Designing a minibinder against a bacterial acetyltransferase

The target was 2,3,4,5-tetrahydropyridine-2,6-dicarboxylate N-acetyltransferase from the Terrabacteria group of bacteria. The site ran from a patch of strands and loops onto the helical stretch at the end of the chain.

Target sequence: MTLIKHNDKLPVVDPTAKIFQNAVLSGDITVGKNVNIWFNASLRGDMAPIFIGENTNIQDNAVVHTNLNLPTHIGKNVTVGHGAIIHACTVEDDCLIGMGSIILDGAVIRKGALIGAGAVIPPNKEIPANSLVVGNPMRIIRVLTETELEANKSNKDFYLKLMSEYK

The starting binder had 84 residues and met this site with its first and third helices.

Starting sequence: DVQDILLVGDVQVGMQQEKIEFNLRVGNLSKKQAKKFRKKLLKIKKKFEREAYNAKTAEEADEALINFFEDLKGLKQEVEKAAQ

Computed backbone of the complex, before any changes:
């Protein structure tokens, strides 16, 4: 792992969090308990802070960045899929952000939403809680079923187990 | 469209496949059990793909996804029980 200081700000990483090899964190970043940040992820908190909540997984090659006066907040129990781009936005608790999706400046992804792989969420878009969202251009399909919501909430449990295989 | 729905399901198949392989790797499943669960997962995947591709409306495609998540829930429970 590589932690890089920027303007006297060094990432603050909870001792229980796991940051994998070749992941790079720079600047004003707060990493919560049991967060797991996988290979080649790039998090850069140089224009505004980044906050990553408890139990969240940031999967391989994901990118997290900010913009001037636009922090990025990622809540608790979030799954951020491979190669997703989380840019200057808010992702609330229990969401699944599908691999290769792009979440743009000022967007707010409310609690429990499922963003489909490859979806693009435009700037300032608000996604309602527990929504199923797919595509580019994006479409809100419906509210997730109870089974789908439970699947979303439980995703982090497997990643917590999986990270323990690496010492 | 149908492709967007299929992408949602593909992520879920991948996650479930990884769970099966993890439990085999750590000794919670036998090779025979893992082979059985891989076959069930493939059947669930193929059923979902057929229903999604045969859907004539957005509602039918979405129903295929809902059915798929229910089938996966059943498989998850079987894997968890076997891995105890």
């Amino acid at each position: 792992m590589t932690l890089i200081k920027h303007n006297d700000k060094l990432p603050v990483v909870d001792p229980t969090a796991k940051i994998f090899q070749n992941a790079v964190l720079s600047g004003d970043i707060t990493v919560g308990k049991n967060v797991n940040i996988w290979f080649n992820a790039s998090l850069r908190g140089d224009m505004a802070p980044i906050f990553i909540g408890e139990n969240t997984n940031i999967q391989d090659n994901a990118v997290v960045h900010t913009n001037l006066n636009l922090p990025t907040h990622i809540g608790k129990n979030v799954t951020v899929g491979h190669g997703a781009i989380i840019h200057a936005c808010t992702v609330e608790d229990d969401c699944l952000i599908g691999m290769g999706s792009i979440i743009l400046d000022g967007a707010v992804i409310r609690k429990g939403a499922l963003i489909g792989a490859g979806a693009v969420i435009p700037p300032n878009k608000e996604i309602p809680a527990n929504s199923l969202v797919v595509g580019n251009p994006m479409r809100i399909i419906r509210v997730l079923t109870e089974t789908e919501l439970e699947a979303n909430k439980s995703n982090k449990d497997f990643y917590l187990k999986l990270m323990s295989e690496y010492k | 469209d149908v492709q967007d729905i299929l992408l949602v399901g593909d992520v879920q198949v991948g996650m479930q496949q990884e769970k099966i392989e993890f439990n085999l790797r750590v000794g919670n499943l036998s090779k025979k059990q893992a082979k059985k669960f891989r076959k069930k997962l493939l059947k669930i995947k193929k059923k979902f793909e057929r229903e999604a591709y045969n859907a004539k409306t957005a509602e039918e495609a979405d129903e295929a996804l809902i059915n798929f998540f229910e089938d996966l829930k059943g498989l998850k429970q079987e894997v968890e029980k076997a891995a105890q």

All structures and outcomes here are a model's predictions, unverified by experiment. Each variant was built on, and compared with, the best design so far, called the reference.

The first mutation was Leu65→Asn, in the binder's third helix, where leucine grazed the target's Leu132, Arg142 and Glu148. The model predicted far weaker binding and could not place the binder with confidence. Leucine may have supported the helix or its packing in a way that polar asparagine could not.

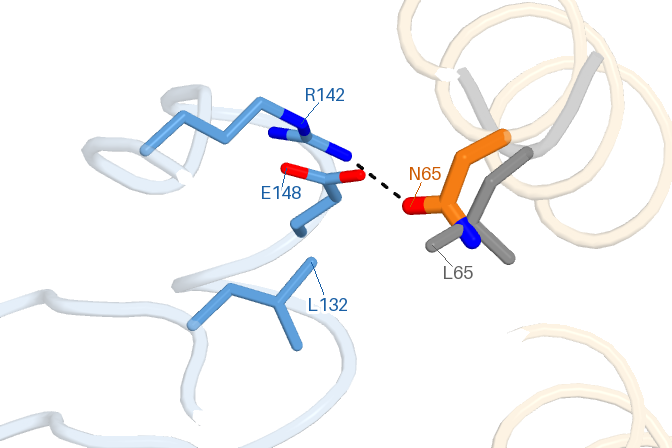
Leu65→Asn near the target's Leu132, Arg142 and Glu148, with the old side chain gray, the new one orange and target residues blue. These views use one predicted model apiece and draw its polar contacts as dashes; the text counts only contacts that most of the models share.

Glu18→Gln and Lys73→Leu changed binder residues resting on the target's Phe158 and Thr147, respectively. According to the model, the pair decreased binding. Both contacts survived, so the lost charges may have mattered, though neither mutation could be singled out.

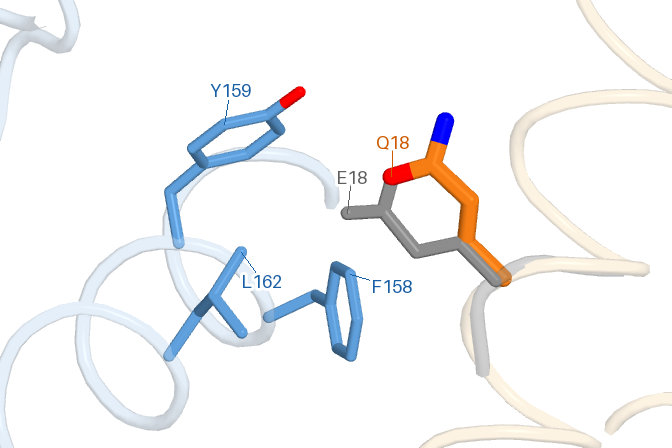
Glu18→Gln beside the target's Phe158, Tyr159 and Leu162.

Met15→Phe replaced a first-helix residue lying against the target's Leu96 and Asn155. Introducing it left predicted affinity about the same. The ring kept both partners, suggesting room for either hydrophobic side chain.

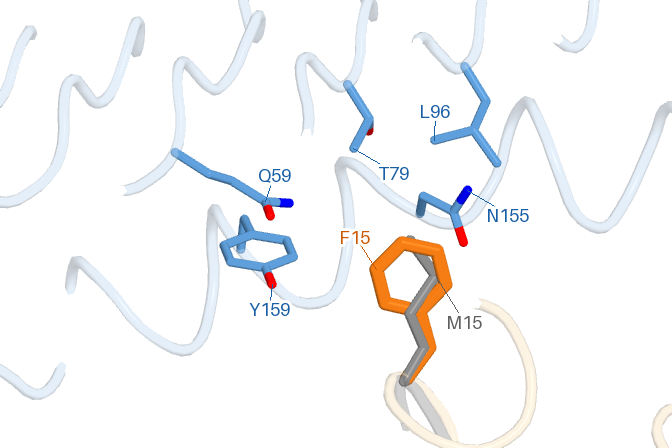
Met15→Phe among the target's Thr79, Leu96, Asn155 and Tyr159.

Asp10→Met and Leu42→Asn altered the binder's first and second helices at positions with no lasting target contact. This variant was expected to associate about as readily as the reference. Neither new residue engaged the target, which probably explained the indifference.

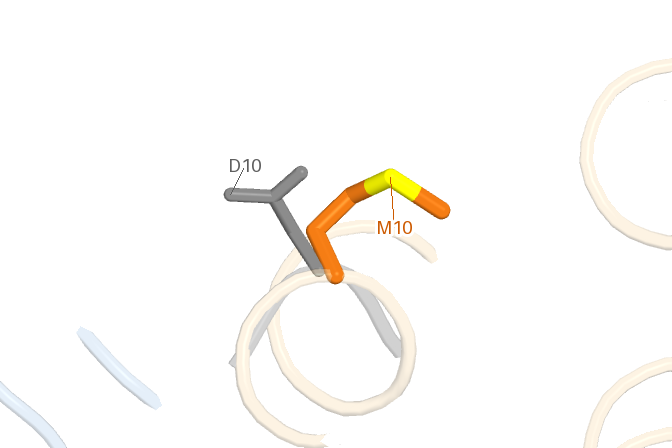
Asp10→Met, with no target residue near enough to draw.

Leu7→Ala and Lys19→Glu came next. The binder's leucine brushed the target's Ala117, and its lysine lay on Phe158. Given both, the binder would likely bind much as before. Those contacts persisted despite the charge reversal, and the binder's Phe22 also reached the target's Lys161.

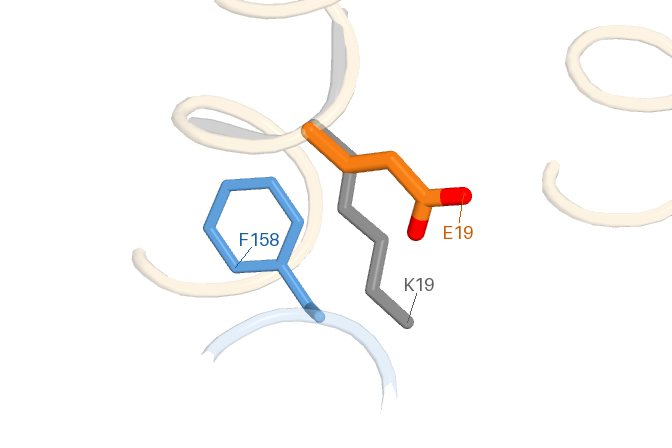
Lys19→Glu beside the target's Phe158.

Phe69→Gln and Lys76→Ile changed the third helix, where the ring sat against the target's Glu148 and Ala151 and the lysine had no steady partner. The model indicated weaker binding. Gln69 kept only Glu148, Ile76 found no partner, and the binder lost its hold on Leu114 and Thr145. New hydrogen bonds from its Lys19 to the target's Ser154 and Asn155 apparently did not compensate. The missing ring was a plausible cause, though not isolated here.

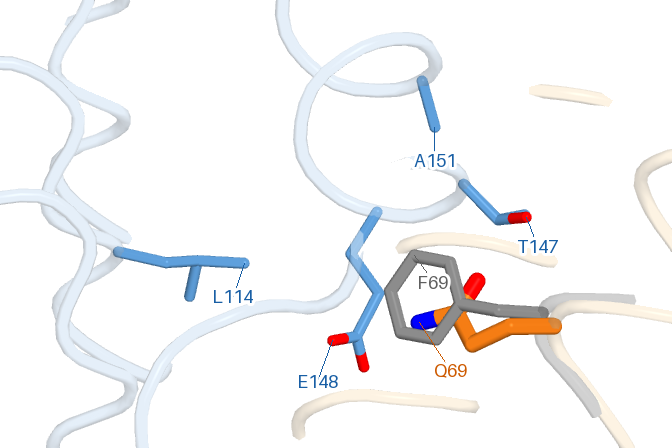
Phe69→Gln near the target's Thr147, Glu148 and Ala151.

Ile66→Asp replaced a binder residue nestled against the target's Arg142 and Thr145. Predicted affinity fell sharply. Asp66 formed a salt bridge with Arg142, but the binder's Asp62 lost its own, and contacts with Thr145 and Leu114 disappeared. The new charge seemed merely to take over an existing pairing while giving up hydrophobic packing.

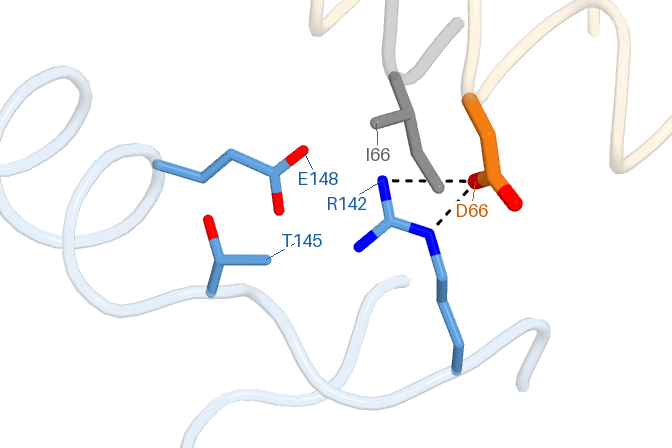
Ile66→Asp beside the target's Arg142, Thr145 and Glu148.

Val8→Ile enlarged a first-helix residue touching the target's Leu114. The variant was predicted to associate less readily than the reference. Isoleucine met Val134 instead, perhaps because its extra carbon did not fit the original spot.

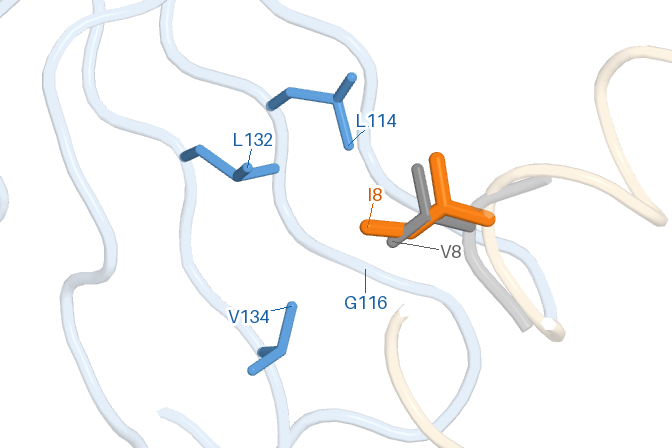
Val8→Ile among the target's Leu114, Leu132 and Val134.

Val26→Thr changed a binder residue that only skimmed the target's Glu165. With this mutation, the binder would likely bind about as well. Threonine, similar in shape, stayed just as peripheral, while the binder's Phe22 picked up the target's Lys161.

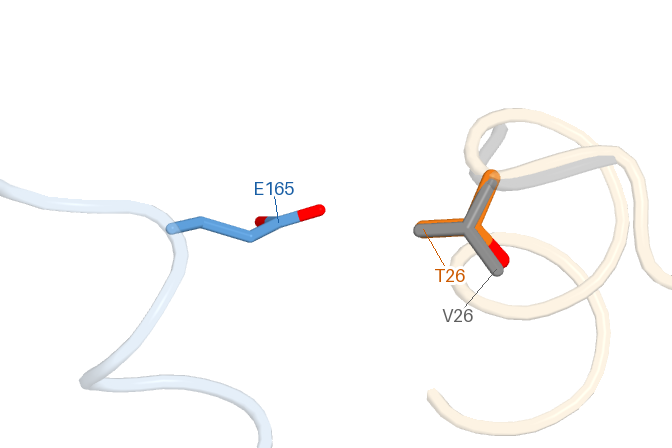
Val26→Thr near the target's Glu165.

Leu7→Lys and Phe69→Leu combined changes at the binder's light contact with Ala117 and its ring against Glu148 and Ala151. According to the model, binding decreased greatly. The binder shifted: Leu69 moved to the target's Leu132, and contacts with Val134, Leu114 and Arg142 were lost as others formed with Gly135, Gly116 and Ala117. Lys7 still only brushed Ala117. The smaller residue at 69 may have unseated the binder, though the lysine could have contributed.

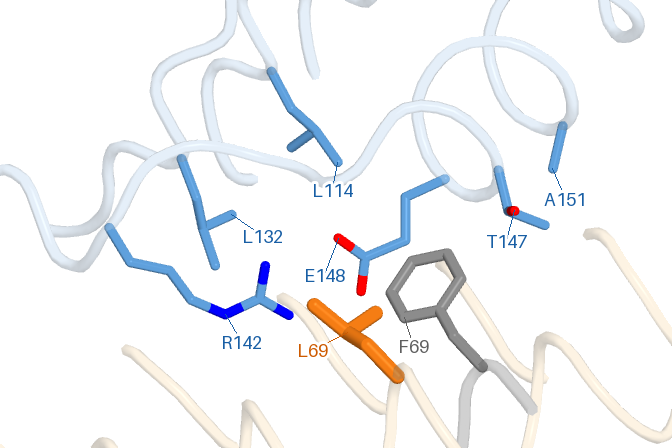
Phe69→Leu with the target's Leu132, Glu148 and Ala151.

Val11→Ile enlarged the binder residue resting on the target's Met99. Introducing it lowered predicted affinity. Isoleucine left Met99 for Leu96 and Ala117, suggesting that added hydrophobic bulk was a poor exchange for that contact.

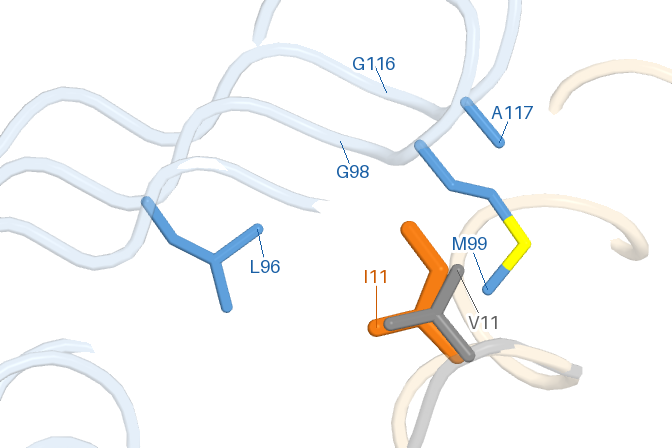
Val11→Ile among the target's Leu96, Met99 and Ala117.

Lys76→Arg returned to the third-helix lysine that lacked a steady partner. This variant was expected to associate more readily than the reference, and it became the new reference. Arg76 reached the target's Ser154, while the binder's Gln12 hydrogen-bonded to Asn155 and its Lys19 to Ser154 and Asn155. Ile66 let go of Thr145. Arginine's longer reach and broad tip probably helped settle the binder against the target helix.

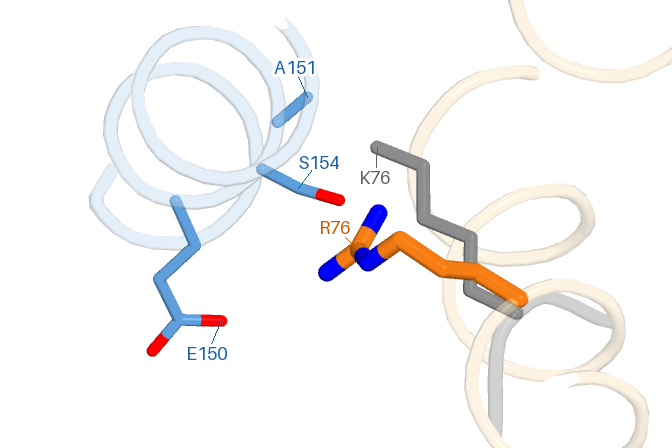
Lys76→Arg near the target's Glu150, Ala151 and Ser154.

Leu7→Tyr and Ile66→Met altered binder residues that grazed the target's Ala117 and leaned on Arg142, respectively. Given this pair, the binder would likely bind no differently. Tyrosine remained marginal, and methionine touched both Arg142 and Thr145, apparently an adequate hydrophobic substitute.

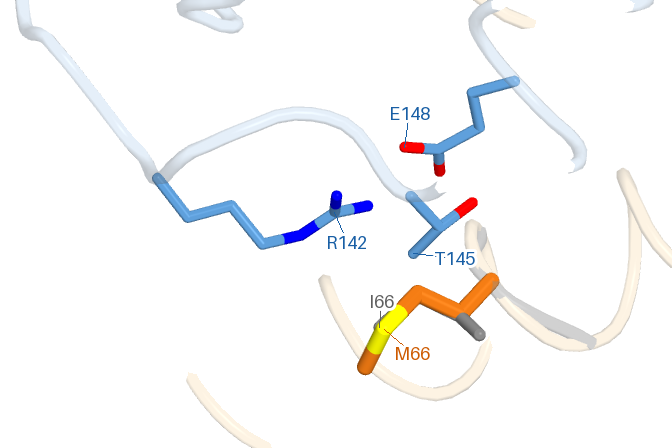
Ile66→Met beside the target's Arg142, Thr145 and Glu148.

Asn23→Lys changed a binder residue with no steady contact, while Arg76→Lys removed the arginine lying on the target's Ser154. The model predicted decreased binding. Lys76 lost that contact, the hydrogen bonds from the binder's Gln12 and Lys19 vanished, and Lys23 sat near the target's positively charged Lys161. Both the reversal and charge repulsion may have hurt.

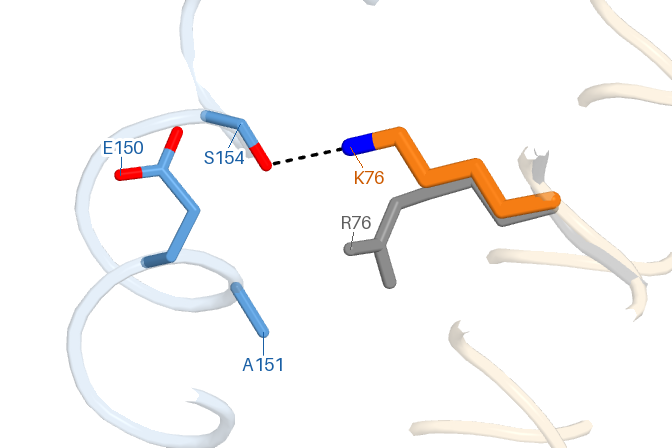
Arg76→Lys near the target's Glu150, Ala151 and Ser154.

Phe69→Ile, on its own, replaced the binder's ring against Glu148 and Ala151. Predicted affinity dropped. Isoleucine touched the target's Thr147 and Glu148 but missed Ala151, and the binder's Val8 lost Leu114. Every replacement at 69 had lost Ala151, suggesting that the ring's size and shape mattered beyond hydrophobicity.

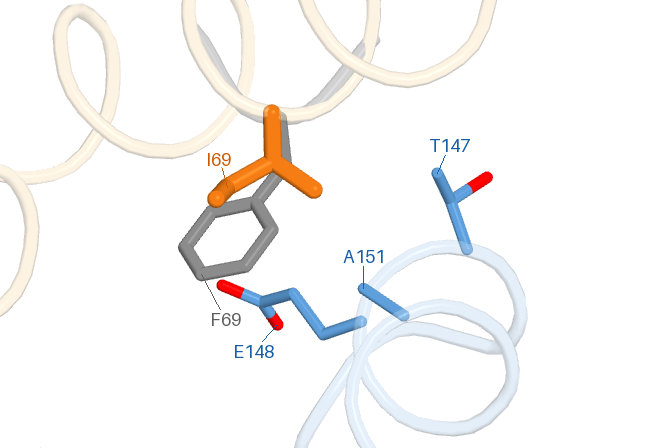
Phe69→Ile beside the target's Thr147, Glu148 and Ala151.

Val11→Glu and Met15→Phe changed first-helix residues, the valine touching the target's Met99 and the methionine now touching Asn155 and Tyr159. The variant was predicted to associate more readily than the reference and replaced it. Glu11 lay against Gly98 and Met99 and hydrogen-bonded to the Met99 backbone, while Phe15 added Thr79 and Leu96 to its contacts. The binder's Glu18 gained a hydrogen bond to Tyr159, although Val8 lost Leu114. Phe15 alone had been neutral on an earlier reference, hinting that glutamate's bond to the loop mattered, but Glu11 was never tried alone.

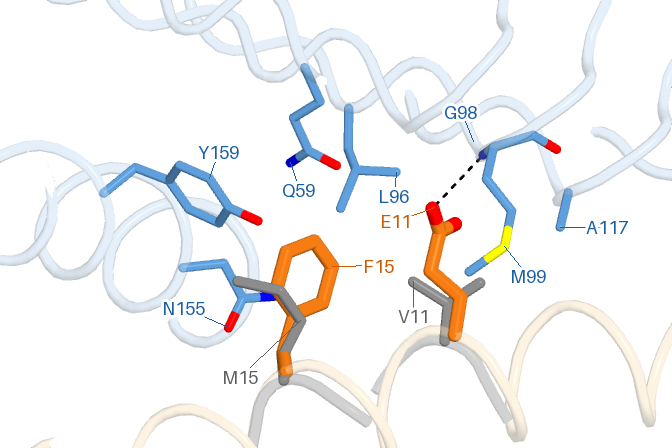
Val11→Glu and Met15→Phe with the target's Leu96, Gly98, Met99, Asn155 and Tyr159.

That variant was the best overall, carrying Val11→Glu, Met15→Phe and Lys76→Arg. It had a confidently modelled interface and was predicted to bind better than the starting design.

Final sequence: DVQDILLVGDEQVGFQQEKIEFNLRVGNLSKKQAKKFRKKLLKIKKKFEREAYNAKTAEEADEALINFFEDLKGLRQEVEKAAQ

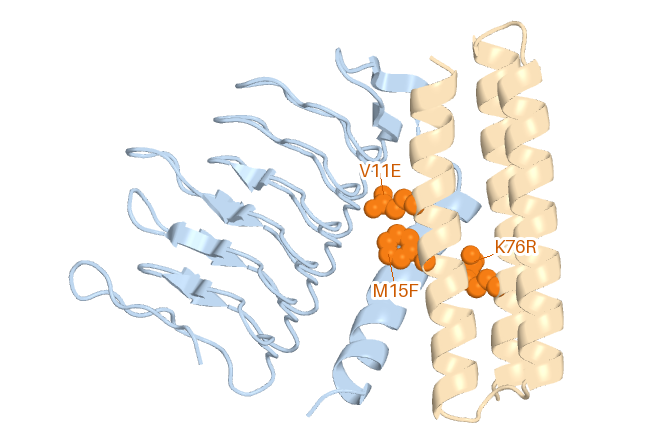
The final complex, with the target pale blue, the binder pale orange and side chains that differ from the start as orange spheres.

For this target, the predictions favored hydrophobic packing supported by well-placed polar groups. On the binder's third helix, that meant leucine at 65, isoleucine or methionine at 66, phenylalanine at 69 against the target's Ala151, and arginine at 76 reaching Ser154. On the first helix, they favored valine over isoleucine at 8, and glutamate at 11, bonded to the Met99 backbone, together with phenylalanine at 15. The binder's Gln12, Glu18, Lys19 and Phe22 held the target helix, while its Asp4, Arg25, Asp62 and Lys73 formed salt bridges with the target's Arg139, Glu165, Arg142 and Glu150, respectively. Several of these pairings were never probed by mutation.

The predictions argued against asparagine at binder position 65, aspartate at 66, smaller residues at 69, isoleucine at 8 or 11, and removing the charges at 18 and 73 together. They also suggested caution with positive charge near the target's Lys161.